The target is a transcriptional antiterminator from Pseudomonadota.

Target sequence: MSASTEYIPVSCEFHDRLEDLATLRKQASISFVDDGGAQQQRSAVIKDVFAREGADYLTLSSGETVRLDRLVEVDGYKLADFPPDCAI

Starting nanobody, numbered sequentially along the chain: QVQLVESGGGLVQAGGSLRLSCAASGFTYPIYAMAWYRQAPGKEREWVAAILVRYGLTRYADSVKGRFTISRDNAKNTVYLQMNSLKPEDTAVYYCNVKTRVSLSVYEDYWGQGTQVTVSA

This is the structural model for those sequences.
């Protein structure tokens, strides 16, 4: 069963945690699913968080570019634990 | 209009101290974070220190830990970099960076013009 390629925006609170880590240049524990569906783990600095062609990405000091909805856990923050909290 | 005004640079002998200031004005969106970067001739711009406005969290590049302190005056929207025990390797143009949160997922970076710091042996 193949993974969906359609981008699902992450919660704004999770996005903010990534931006905090990138701004502080903190070495973080990062797990994600790559394009082939394999789990990956890195200890790296988030160099940048950015939007491209309707999706959001981050770049790692270890060389990867990861679409944000492919993240599993970053520095103890699990993507699945963040509710959609951007709207009032 | 947005303005970032750095000051406090200059010439100092090794072991000396300088305090850099960056006054931020004209922002219509909330300031999310403030930071200092530096660039020595012929080298890439290097992150030095950052402070997150919301929680006051700070971090430093390994090369400056224990010698430099970033702080912020909330009332004046001014960020400082106290630089102690300066070394010739700290010689660079120092740039202020301000990050604003424009919307829920959108951030913008603004850069100052830079202030020269020269540390003589």

All structures and binding effects described here are model predictions, not experimental findings.

## Step 1: S105R

When S105R was modeled in the binder's CDR3, the complex was stabilized. Serine had rested against only the target's H15. Arginine kept that contact, reached P9 and C86, and formed a salt bridge with D56, so both length and charge probably helped. This design became the template, the best so far and the basis for the next swap.

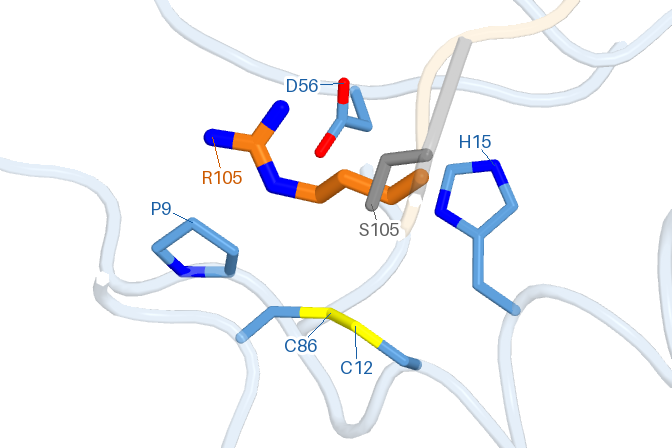
S105R near target P9, C12, H15, D56 and C86, with the old side chain gray, the new one orange and target residues blue. These views use one predicted model apiece and draw its polar contacts as dashes; the text goes by what most predictions agree on, which may be fewer bonds.

## Step 2: R59Y

Our calculations indicated that R59Y, in CDR2, strongly disfavored complex formation. Arginine had hydrogen-bonded to the target backbone at L24 and R25 while lying against L24 and K26. With tyrosine, no reliable binding arrangement emerged, perhaps because a stiff ring could not reach those backbone groups. The template kept R59.

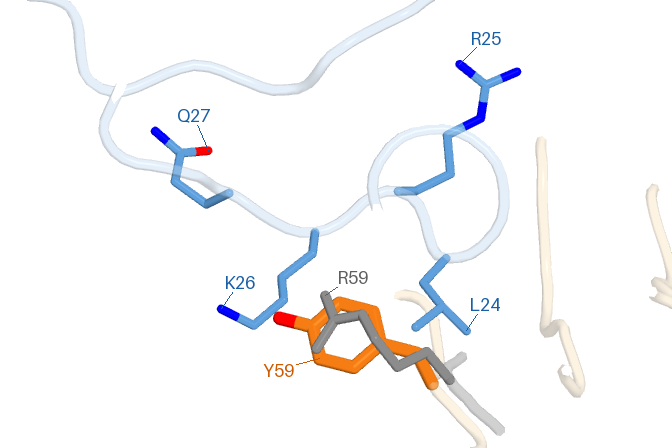
R59Y beside target L24, R25, K26 and Q27.

## Step 3: V106R

Consider V106R, in CDR3, which greatly improved predicted binding. Valine had made no lasting contact with the target, whereas arginine formed a salt bridge with its D56. A long, positive side chain apparently put an idle position to work, and the swap joined S105R in the template.

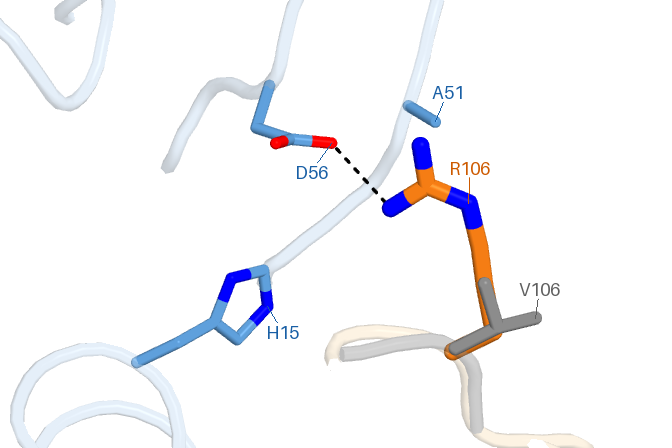
V106R near target H15, A51 and D56.

## Step 4: R106L

Once R106L was introduced, the modeled interaction weakened sharply. Leucine lost the salt bridge to target D56 and found no steady partner. The binder's R105 took up D56 instead, but gave up its backbone hydrogen bond to target V10 and its packing on C12. This suggested that having both arginines freed R105 to work elsewhere. The template retained R106.

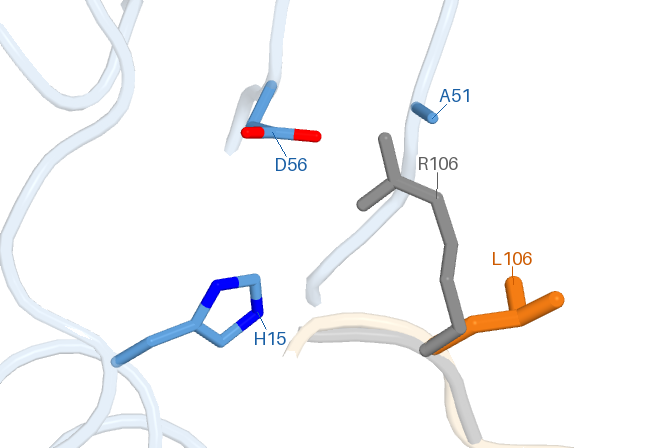
R106L near target H15, A51 and D56.

## Step 5: L52H and R59D

When L52H and R59D were modeled together in CDR2, the complex was severely destabilized. Leucine had nestled against target D20, T23 and L24, and arginine had held the L24 backbone. The variant could not be placed with confidence. A polar ring on that patch or a short acid replacing arginine could each have been responsible, and neither was kept.

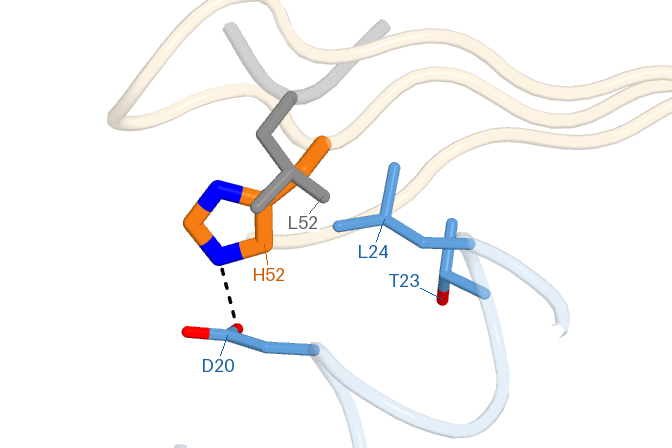
L52H beside target D20, T23 and L24.

## Step 6: L52F

Our calculations indicated that L52F alone strongly disfavored binding. Again there was no trustworthy pose from which to read new contacts. Phenylalanine is hydrophobic like leucine, so the likelier problem was shape: the space against target D20, T23 and L24 may not accommodate a ring. L52 stayed.

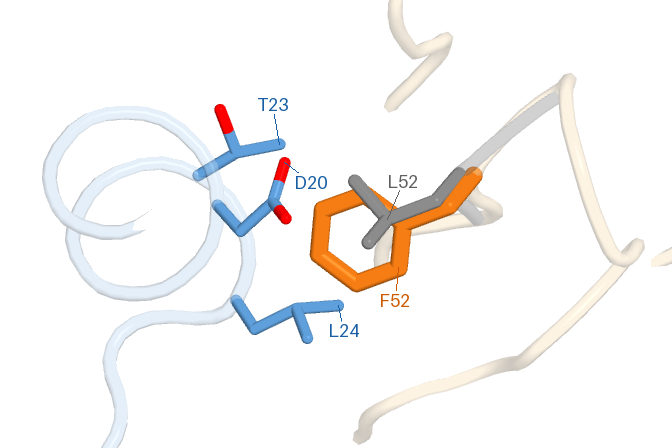
L52F laid onto the earlier design's pose, beside target D20, T23 and L24.

## Step 7: Y32F and R106I

Consider Y32F in CDR1 with R106I in CDR3, a pair that made predicted binding much worse. Phenylalanine lay against target E19 and D20 but lacked tyrosine's hydrogen bond to D20. Isoleucine lost the D56 salt bridge and made no stable contact. Since replacing R106 alone had already been very costly, the hydroxyl's importance remained unclear. Both swaps were dropped.

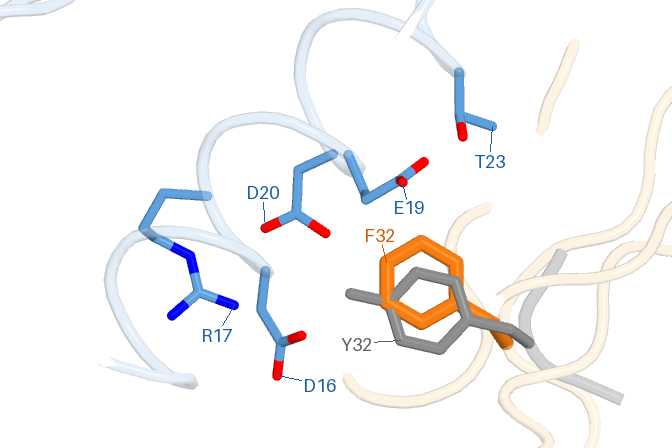
Y32F near target D16, R17, E19, D20 and T23.

## Step 8: R106W

Once R106W was introduced, the computed interaction became far weaker. Tryptophan did reach the target, packing on A51, but could not replace the salt bridge to D56. The binder's R105 again turned to D56 and released the V10 backbone. Bulk seemed a poor substitute for charge here, and the template was unchanged.

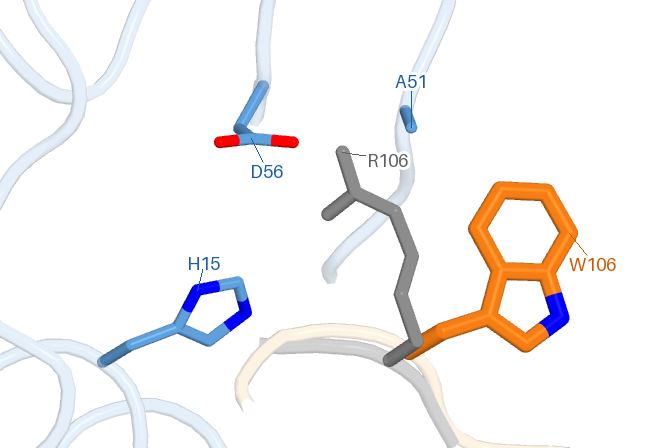
R106W near target H15, A51 and D56.

## Step 9: L104G and Y107F

When L104G and Y107F were modeled together in CDR3, the complex was essentially unaffected. Glycine only grazed target C12 and C86, where leucine had packed. Phenylalanine lost tyrosine's hydrogen bond to target D16 but lay against H15 and E19. Added packing by the binder's R105 on C86 and R106 on A51 may have offset the losses. Neither swap was adopted.

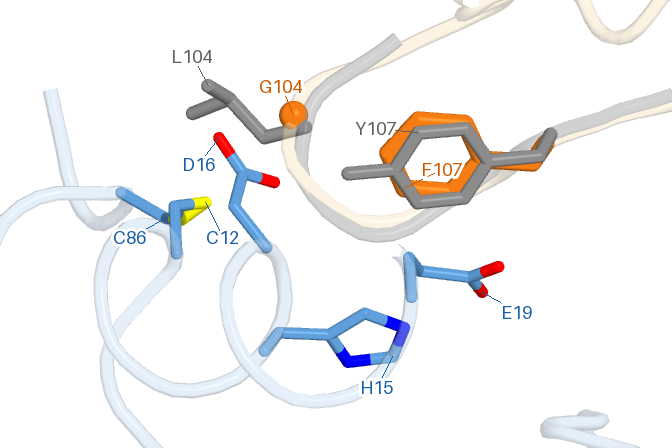
Y107F and L104G near target C12, H15, D16, E19 and C86.

## Step 10: Y29D and Y55F

Our calculations indicated that Y29D in CDR1 with Y55F in CDR2 favored complex formation. Neither position touched the target steadily before or after, so direct contacts did not explain the gain. Elsewhere, the binder's R54 gained packing on target R17 and a salt bridge with D20, and R59 gained a hydrogen bond to the R25 backbone. The loops may have settled differently, though neither swap could be credited alone. Both entered the template.

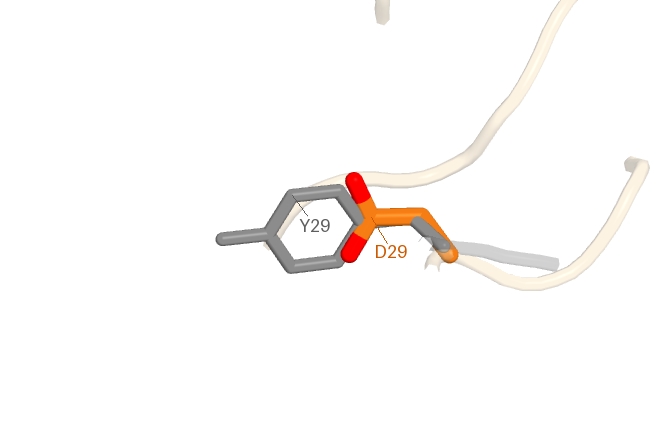
Y29D, with no target residue close enough to be drawn.

## Step 11: Y32K and R106N

Consider Y32K with R106N, which worsened predicted binding. Lysine traded tyrosine's hydrogen bonds for salt bridges with target D16 and D20, but sat near the like-charged R17. Asparagine lost the hold on D56. The binder's K99 also let go of target E19 and T23, while R101 gained contacts with C12, E13 and D16. The loss was milder than with earlier R106 replacements, so some compensation was possible, but the pair was not kept.

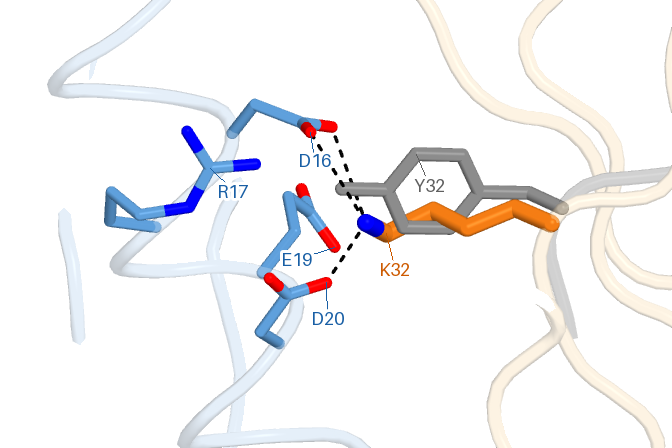
Y32K near target D16, R17, E19 and D20.

## Step 12: R105G

Once R105G was introduced, the predicted interaction weakened greatly. Arginine had stretched across target P9, C12, H15 and C86 and hydrogen-bonded to the V10 backbone. Glycine preserved only the hydrogen bond from its own backbone to H15. Most of this position's value therefore seemed to lie in the side chain, and R105 remained.

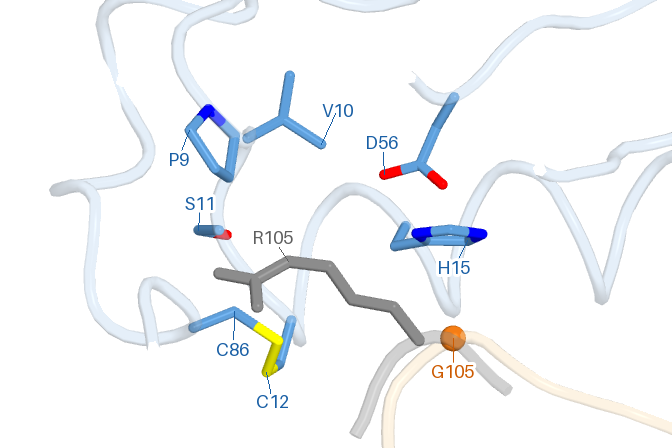
R105G near target P9, V10, C12, H15, D56 and C86.

## Step 13: L104G

When L104G was modeled by itself, the complex was destabilized. Leucine's packing on target C12 and C86 dwindled to glancing contact, and the binder's Y32 and K99 lost packing along the target helix. Leucine probably supplied a useful nonpolar contact and steadied the loop. The neutral result in step 9 could have reflected either Y107F or the earlier template. L104 was retained.

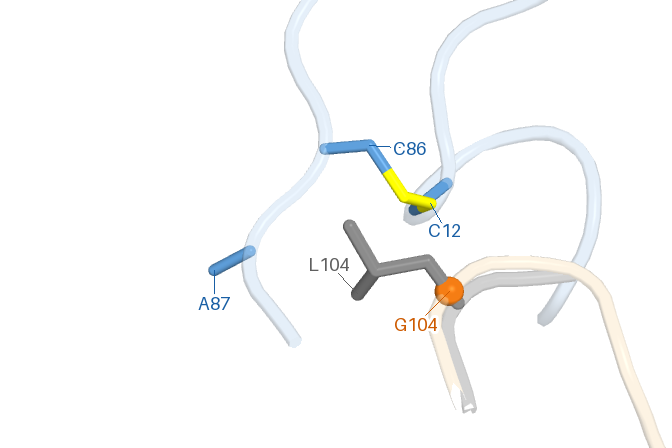
L104G beside target C12, C86 and A87.

## Step 14: R105S

Our calculations indicated that R105S, a return to the starting residue, strongly disfavored the complex. Serine touched only target H15, giving up P9, C12, C86 and the V10 hydrogen bond. The loss was larger than the gain in step 1, perhaps because arginine had acquired new contacts since then. The template stood.

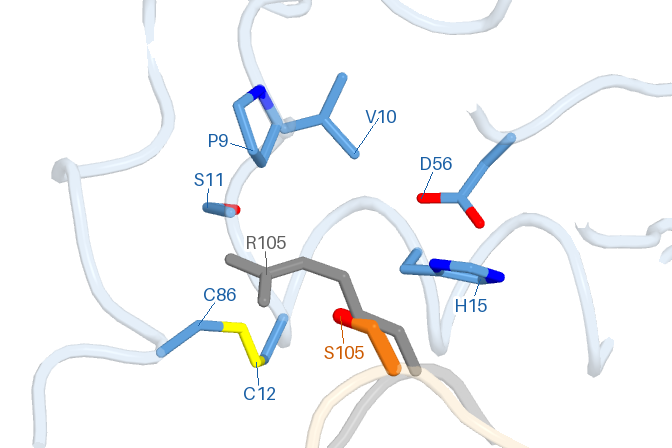
R105S near target P9, V10, C12, H15, D56 and C86.

## Step 15: Y107N

Consider Y107N, which reduced predicted binding. Tyrosine had hydrogen-bonded to target D16 and leaned on E19. Asparagine offered a hydrogen bond to E19 instead, and the binder's K99 stopped packing on that residue. Given that phenylalanine had been tolerated in step 9, albeit in a pair, the ring may have mattered more than the hydroxyl. Y107 stayed.

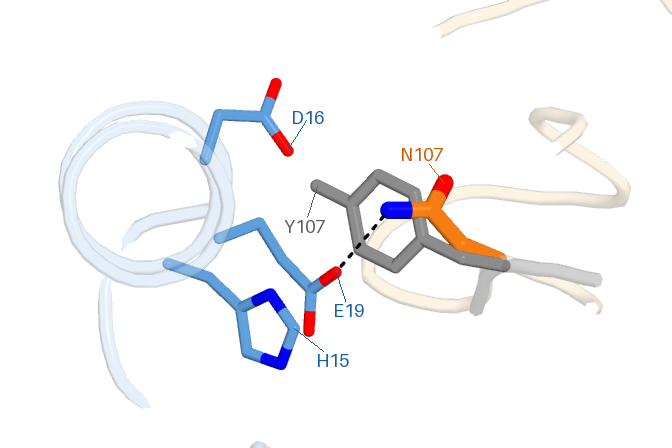
Y107N near target H15, D16 and E19.

## Step 16: R105W

Once R105W was introduced, the modeled interaction weakened, though less than with glycine or serine. Tryptophan preserved the hydrogen bond to the target's V10 backbone and the packing on C12, H15 and C86, but lost P9 and the backbone hydrogen bond to H15. A large side chain with a hydrogen-bond donor apparently did part of arginine's job. The template kept arginine.

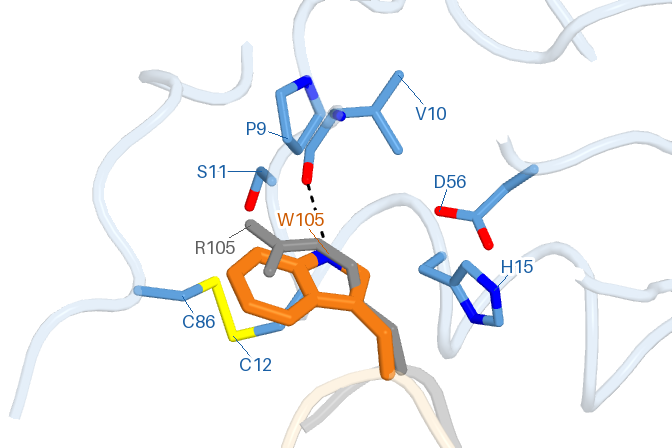
R105W near target P9, V10, C12, H15, D56 and C86.

## Step 17: R101N and Y107N

When R101N and Y107N were modeled together in CDR3, the complex was greatly destabilized. N101 scarcely reached target D16, arginine's salt-bridge partner, and N107 again exchanged D16 for E19. The binder's K99 also lost its salt bridge to E19, and W47 its hydrogen bond to the T23 backbone. The pair fared worse than Y107N alone, suggesting that R101 contributed, and it was not carried forward.

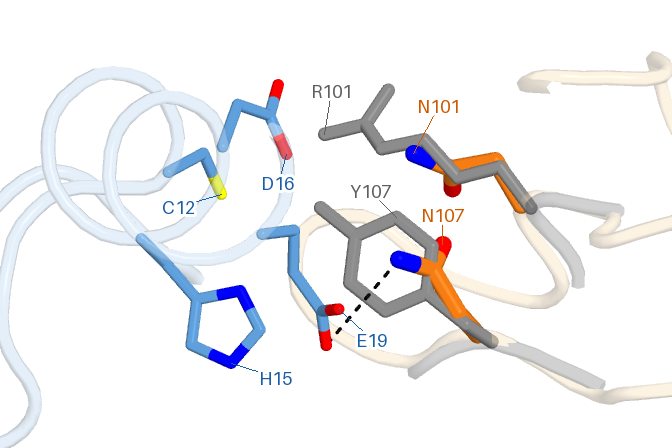
Y107N and R101N near target C12, H15, D16 and E19.

## What the predictions favored

The best design was the template from step 10, carrying Y29D, Y55F, S105R and V106R. It was predicted to bind far better than the starting nanobody, with a confidently modeled interface.

Final sequence: QVQLVESGGGLVQAGGSLRLSCAASGFTDPIYAMAWYRQAPGKEREWVAAILVRFGLTRYADSVKGRFTISRDNAKNTVYLQMNSLKPEDTAVYYCNVKTRVSLRRYEDYWGQGTQVTVSA

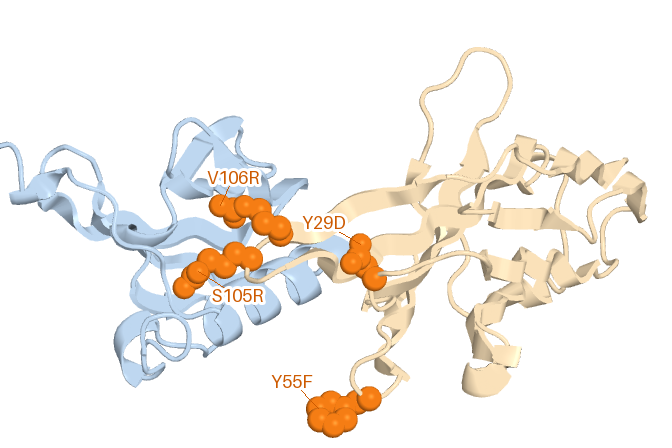
The whole final complex, with the target pale blue, the binder pale orange and side chains that differ from the start as orange spheres.

The predictions favored positive and hydrogen-bonding side chains against the target's acidic residues. The clearest case was arginine at binder position 106, paired with target D56. Along the target helix, the binder's R101 met D16, K99 met E19 and R54 met D20, while Y32 and Y107 combined ring packing with hydrogen bonds. Of these helix contacts, only position 107 was changed alone, and there tyrosine outperformed asparagine.

Around target C12, H15 and C86, the models favored filling the surface, with leucine at binder position 104 and a long hydrogen-bond donor, preferably arginine, at 105 to reach the V10 backbone. Near target T23 to K26, they favored leucine at 52 and arginine at 59, supported by the binder's Y37, A50 and W47, which were never varied. D29 and F55 helped as a pair without steady contact of their own.

The changes to avoid, on these predictions, were uncharged residues at 106, small ones at 105, glycine alone at 104, asparagine at 107, especially with loss of R101, and aromatic rings at 52 or 59.